Designing a nanobody against a Bradyrhizobium isochorismatase-like protein

The target is an isochorismatase-like domain-containing protein from Bradyrhizobium: MVLINMTRGETPASAGLAPRHVGFSLLQTGLEMFAVASTLIGECQPFGTKGQQLVHSMAQLDVDALSIWHDRRFTDNLASRETGIIFFGGGWLEEDVFIAALQAAERGYDVRLLSDLIATRVDADRSLALDRMALHGILATTVRQMLLEWAVCLHDPLLTQKVQKLLS

The starting binder is a nanobody (VHH): QVQLQESGGGLVQPGGSLRLSCAASGSISSLISMGWYRQAPGKQREQVATIYKRGLTLYADSVKGRFTISRDNAKNTVYLQMNSLKPEDTAVYYCNAVTGPYPYSVSHSWGQGTQVTVSS

The two are predicted to dock like this:
């Protein structure tokens, strides 16, 4: 999982009730349940305690978001892990996230966007950006869908029940 | 493939204790979780307890508070401490291991089973 500029789009008006806040809360719990590698890129200085807890659970890489695919710390980590699927989130969707995801797809990765963790510079452009990415095989999903799919794929009934309670 | 070696089953009186062990060997680098299932005669196999690589533990409601799953990472061995055993706990207990590079592509490996009998 790769979060790019995860603090972009946070405002006092969006704090506590924004869709991204719900997604980040679920993600923190999901990372504790699953051993999924996670990397933070760019602007990731969170507001308040909840964001700090999430940052502590993730590896931070000090690199320009537009340059991640030329950074050997990033590319060697993906290669050493035999990564096949990459989940992207953060901001801006139509800029840094789009470029990083497109470059991942060009390299043959299966790319997913966590639509409940992305921020747009212009909210009216969200559907256009997602539709353009889909034409490149970059599929949108949510943290909720991802967690349920992981639990079901593991064929662990107790884990699936725990995830269903979390999502309720 | 992962090979699982189980031990520790046996006959015990109600209220007694047993400790099951399961050692994993082979292709264990992608190990996600290990756990225990059980099957009583004429019943479906049911999950008892599971421990994930990062330490998350899960228990069936019927054993919660009585059974404890733990892991020795150095030996790739999982233990099931079974306390306050009841006749209803009588079953064949199977060790389970889950491996894979990520959640969508996983493989389950099973032990041969060990008999636990709780008789009054």
């Amino acid at each position: 999982m790769v979060l790019i500029n995860m603090t972009r789009g946070e405002t006092p008006a969006s704090a506590g009730l924004a869709p991204r806040h719900v997604g980040f809360s679920l993600l923190q719990t999901g990372l504790e349940m699953f051993a999924v590698a996670s990397t933070l890129i760019g602007e990731c200085q969170p507001f308040g305690t909840k964001g700090q807890q999430l940052v502590h659970s993730m590896a931070q890489l000090d690199v320009d978001a537009l340059s991640i695919w030329h950074d050997r710390r990033f590319t060697d980590n993906l290669a050493s892990r035999e990564t096949g699927i990459i989940f992207f989130g953060g901001g801006w969707l139509e800029e840094d996230v789009f470029i990083a995801a497109l470059q991942a797809a060009e390299r043959g990765y299966d790319v997913r966007l966590l639509s409940d963790l992305i921020a747009t510079r212009v909210d009216a452009d969200r559907s256009l950006a997602l539709d353009r990415m889909a034409l490149h095989g970059i599929l949108a999903t949510t943290v909720r869908q991802m967690l349920l799919e992981w639990a079901v794929c593991l064929h662990d009934p107790l884990l699936t029940q725990k995830v269903q309670k979390l999502l309720s | 493939q992962v090979q699982l070696q189980e031990s520790g089953g046996g006959l015990v009186q109600p209220g007694g204790s047993l400790r099951l062990s399961c050692a994993a060997s082979g292709s264990i680098s992608s190990l996600i979780s290990m756990g225990w299932y059980r099957q009583a005669p004429g019943k479906q196999r049911e999950q008892v307890a599971t421990i994930y690589k990062r330490g998350l533990t899960l228990y069936a409601d019927s054993v919660k508070g009585r059974f404890t799953i733990s892991r020795d990472n150095a030996k790739n061995t999982v233990y099931l401490q079974m306390n306050s055993l009841k006749p209803e706990d009588t079953a064949v207990y199977y060790c389970n291991a889950v491996t894979g590079p990520y959640p969508y592509s996983v493989s389950h490996s099973w032990g041969q089973g060990t008999q636990v009998t709780v008789s009054s």

The target site includes a loop around F34 and A35, a stretch from R81 to F87, and helices bearing W150, L154, L158 and L159, with D156 in the turn between them. Residues are numbered sequentially along each chain, without an antibody scheme. All structures and changes in binding here are computed, not measured. Each step makes substitutions in the parent sequence, the best binder so far, and is compared with it.

Q: Should I expect T50G+Y52I+L58F to boost binding?

A: No, expect a steep decline. In the parent's CDR2, Y52 hydrogen-bonds to target D156, T50 grazes that aspartate, and L58 rests on target L158 and L159. The variant has no reliable pose, so the cause is unclear. The parent stays.

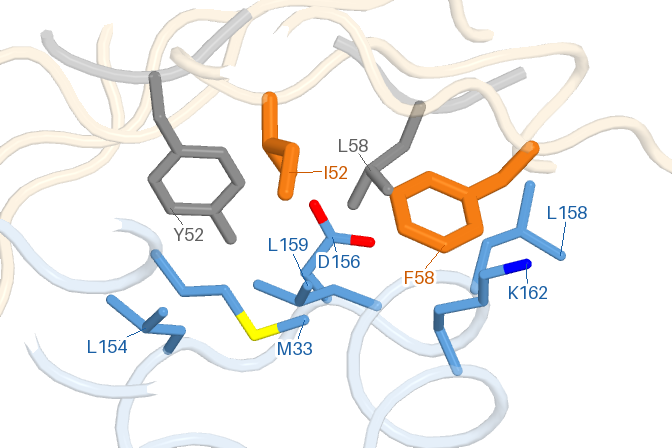
L58F and Y52I, old side chains gray and new ones orange, with target residues including D156, L158 and L159 in blue. Each close-up shows one of several predicted models, with close polar atoms joined by dashes; the description keeps to bonds found in a majority of the models.

Q: Might R54G make this a weaker binder?

A: Not weaker; stronger, the model predicts. The CDR2 arginine lay against target A35, whereas glycine only brushes target E32, M33 and A35. Shedding a long, charged side chain may let the loop settle more comfortably. R54G joins the parent sequence.

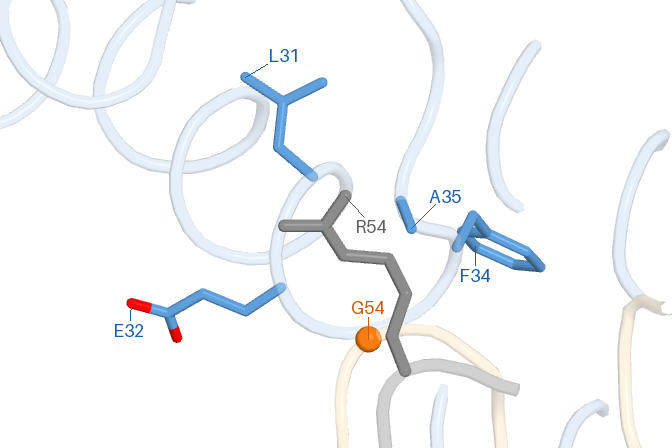
R54G beside target E32, F34 and A35.

Q: Is binding preserved, improved or reduced following Y52L+K53R+S105E?

A: Preserved, by prediction. Binder L52 meets target M33 and L159, and binder T50 takes over the hydrogen bond to target D156. R53 loosens CDR2's contact with target A35, while CDR3 position 105 makes no lasting contact either way. None is kept.

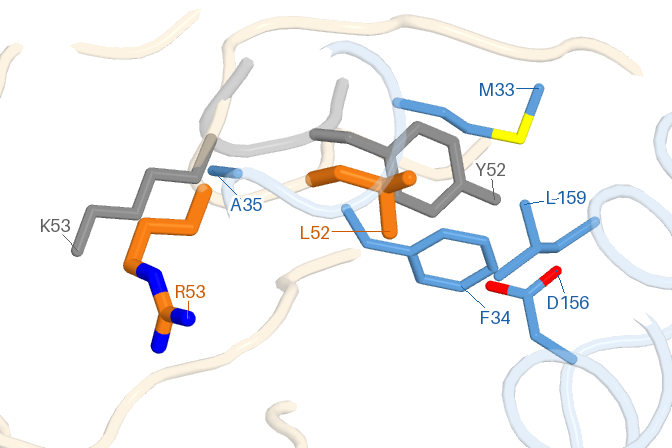
Y52L and K53R near target M33, A35, D156 and L159.

Q: Could Y52L alone weaken the interaction?

A: Unlikely; predicted binding stays similar. Leucine again lies against target M33 and L159, and binder T50 again bonds to target D156. The tyrosine hydroxyl seems dispensable when threonine can stand in. The parent is unchanged.

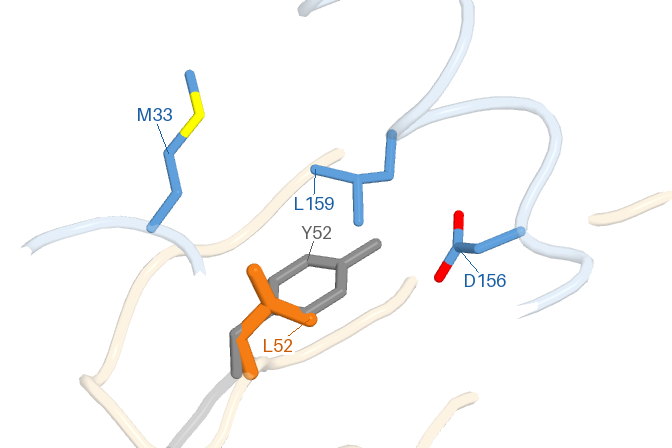
Y52L with target M33, D156 and L159.

Q: Does L58Y+Y102F+H108L make this a weaker binder?

A: Yes, weaker in the model. Binder residues 58 and 102 keep their partners, the latter reaching from CDR3 to target F34, W150 and L154. Also in CDR3, L108 touches target H155 but cannot make histidine's hydrogen bond to the target L154 backbone. That loss or the bulkier Y58 could be responsible, and all are dropped.

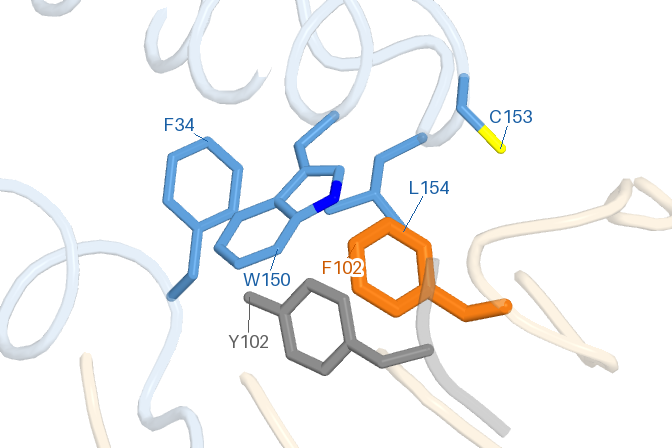
Y102F against target F34, W150 and L154.

Q: Does Y102N+S105E help or hurt?

A: It is predicted to help. Binder N102 gives up tyrosine's hydrophobic partners and lightly touches target T83 and I85, while E105 has no stable contact. Binder Y104 adds packing with target F87 and E149, and binder I32 with target F34. A smaller residue at 102 may let its neighbors seat better, though it is not tested alone. Both are carried forward.

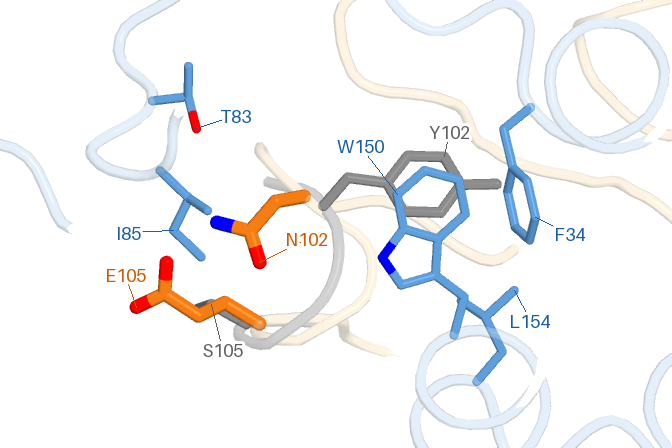
Y102N and S105E near target F34, T83, I85 and W150.

Q: Should I expect Y52F+Y104N to boost binding?

A: No, expect a decline. In CDR3, Y104 spans target I85, F87, E149, W150 and C153, hydrogen-bonding to E149 and W150; asparagine reaches only W150 and C153. Binder F52 retains just target L159. Since position 52 tolerated losing its hydroxyl earlier, Y104N is the likelier cause. Neither is kept.

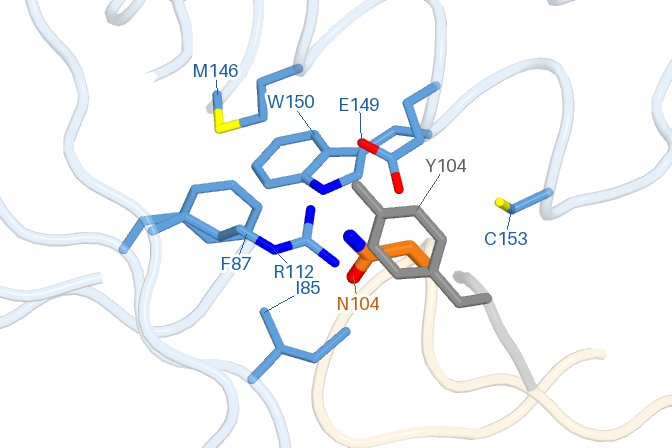
Y104N among target I85, F87, E149, W150 and C153.

Q: Can you tell me whether L58F+H108R makes a weaker binder?

A: Yes, a weaker one is predicted. Binder F58 has leucine's partners, target L158, L159 and K162, and R108 retains the bond to the target L154 backbone. Elsewhere, binder I32, L56 and V106 lose contacts, perhaps because the larger ring shifts the fit. The parent stands.

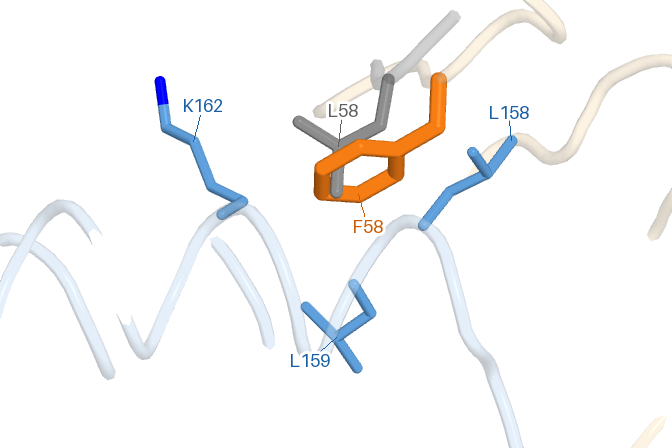
L58F against target L158, L159 and K162.

Q: Is binding preserved, improved or reduced following H108Q?

A: Preserved, according to the model. Glutamine only skims target L154 and H155, losing the backbone hydrogen bond. That bond therefore seems to contribute little, which shifts suspicion for the earlier declines toward binder position 58. Histidine stays.

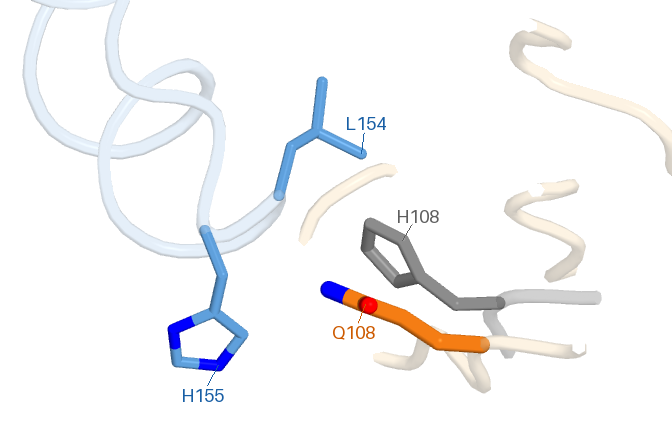
H108Q near target L154 and H155.

Q: Could I32F weaken the interaction?

A: Unlikely; it should stay similar in the predictions. This CDR1 residue keeps its hydrophobic contact with target L154 but loses target F34. The extra bulk brings no evident benefit, and isoleucine remains.

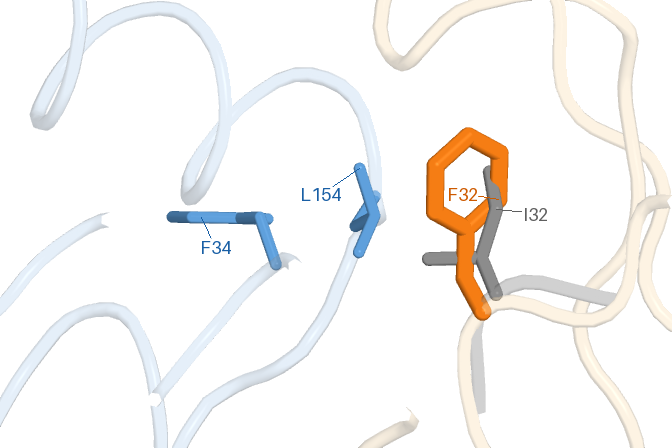
Binder I32F with target F34 and L154.

Q: Does Y52M+V106A+H108R make this a weaker binder?

A: No, a stronger one is predicted. Binder M52 lies between target F34 and L159, leaving target D156 to binder T50. In CDR3, A106 eases away from target L154, R108 keeps the backbone bond, and P101 and N102 gain contact with target T83. Flexible methionine and smaller alanine may allow a better fit, but the credit cannot be divided. All three enter the parent sequence.

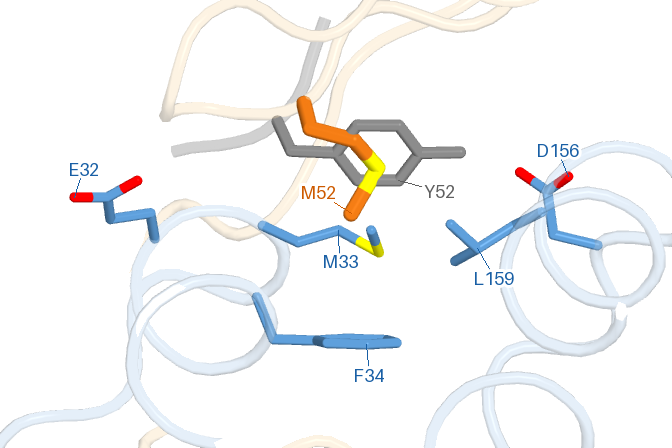
Y52M among target M33, F34, D156 and L159.

Q: Does K53R help or hurt?

A: Neither, by prediction. Both long, positive side chains rest against target A35. Some contacts fade elsewhere, including a hydrogen bond from binder E105 to target T83, without apparent cost. Lysine stays.

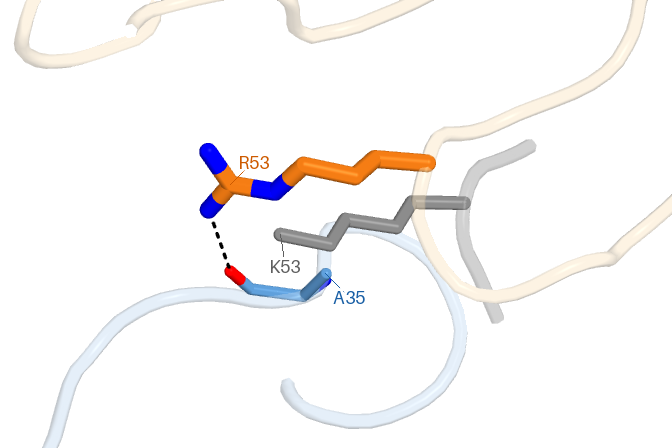
K53R beside target A35.

Q: Should I expect L58W+Y59K to boost binding?

A: No, expect a decline. Binder W58 adds target M33 to leucine's partners, while CDR2 position 59 only grazes target L158 either way. Binder L56, P103 and E105 lose contacts, but K53R shed the same ones harmlessly, so they explain little. Tryptophan may simply be too large here. Both are discarded.

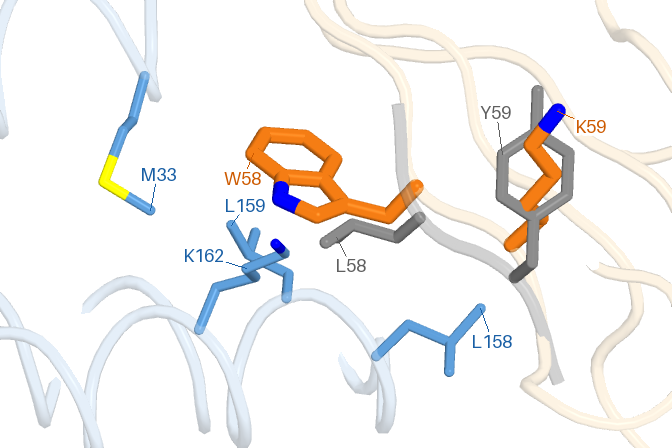
L58W and Y59K near target M33, L158, L159 and K162.

Q: I wonder whether L58D+P103Y+E105L makes a weaker binder?

A: Yes, a far weaker one in the model, with no dependable pose. In the parent, L58 covers target leucines, CDR3's P103 nestles against target F34, W150 and L154, and E105 now hydrogen-bonds to target T83 and the G84 backbone. Adding charge at the first, bulk at the second or losing polarity at the third could each be costly. The parent stays.

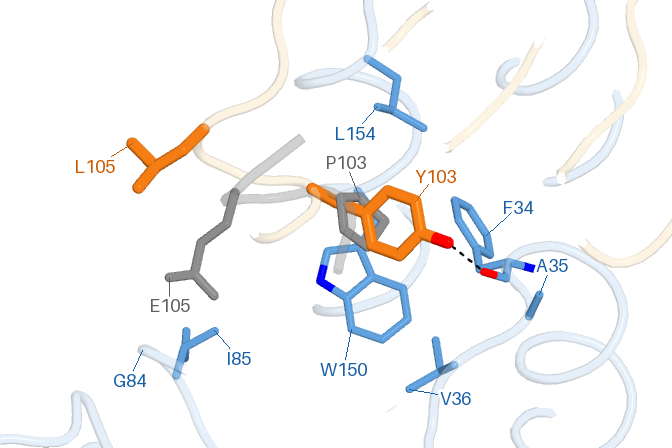
P103Y and E105L near target F34, G84, I85, W150 and L154.

Q: Is binding preserved, improved or reduced following M34T?

A: Preserved, as computed. Neither methionine nor threonine at this binder CDR1 position has a persistent target contact, which probably explains the indifference. It is not adopted.

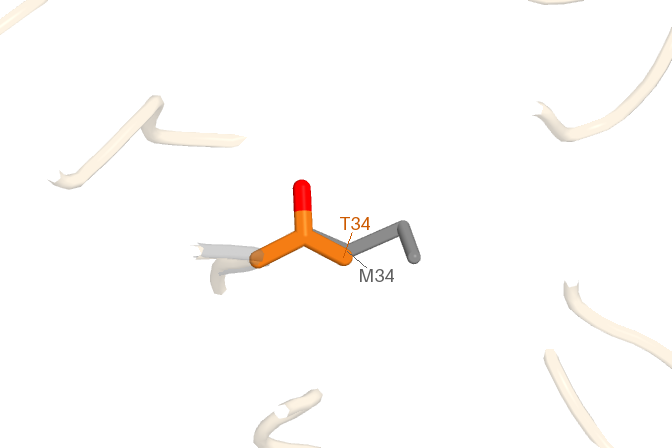
Binder M34T, with no target residue close enough to draw.

Q: Could I32T+G54D+L58D weaken the interaction?

A: Yes, it is predicted to weaken it greatly, and no trustworthy pose emerges. Threonine would thin the hydrophobic contact with target L154, binder D54 could repel target E32, and binder D58 would put charge against target L158 and L159. These explanations are inferred from the parent, which is retained.

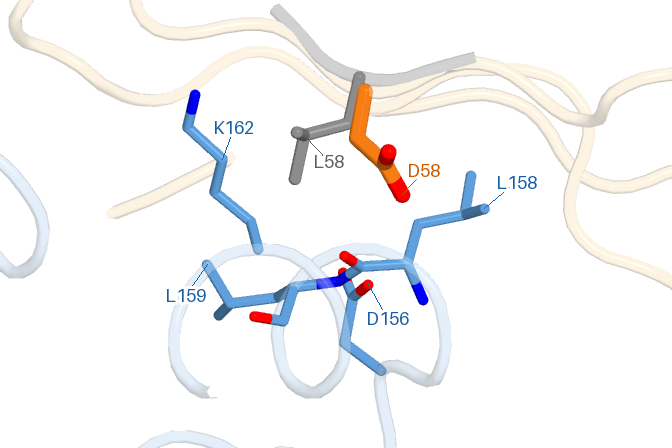
L58D, laid onto the earlier design's pose, with target D156, L158, L159 and K162.

The best design overall carries Y52M+R54G+Y102N+S105E+V106A+H108R: QVQLQESGGGLVQPGGSLRLSCAASGSISSLISMGWYRQAPGKQREQVATIMKGGLTLYADSVKGRFTISRDNAKNTVYLQMNSLKPEDTAVYYCNAVTGPNPYEASRSWGQGTQVTVSS

It is predicted to bind far better than the start, with moderate confidence in the modelled interface.

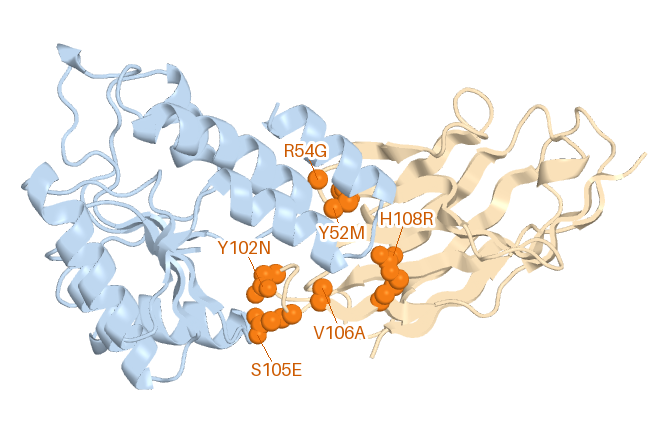
The final complex, target pale blue and binder pale orange, with side chains that differ from the start as orange spheres.

The predictions favor a binder that covers the target's hydrophobic patches with closely fitting side chains. In CDR3, that means tyrosine at 104, spanning target I85, F87, W150 and C153 while bonding to E149, and compact proline at 103 against target F34, W150 and L154. Polar N102 and E105 suit target T83. In CDR2, leucine at 58 suits target L158 and L159, a hydrophobic residue such as methionine fits at 52, and glycine is preferred to arginine at 54. Framework Q47 and CDR2 T50 supply hydrogen bonds to target D156, while a hydrophobic residue at binder position 32 covers target L154.

Binder positions 34, 53 and 108 tolerate the single substitutions tried. The predictions argue against shrinking Y104 or putting aromatic or acidic residues at 58, although those changes always came with others.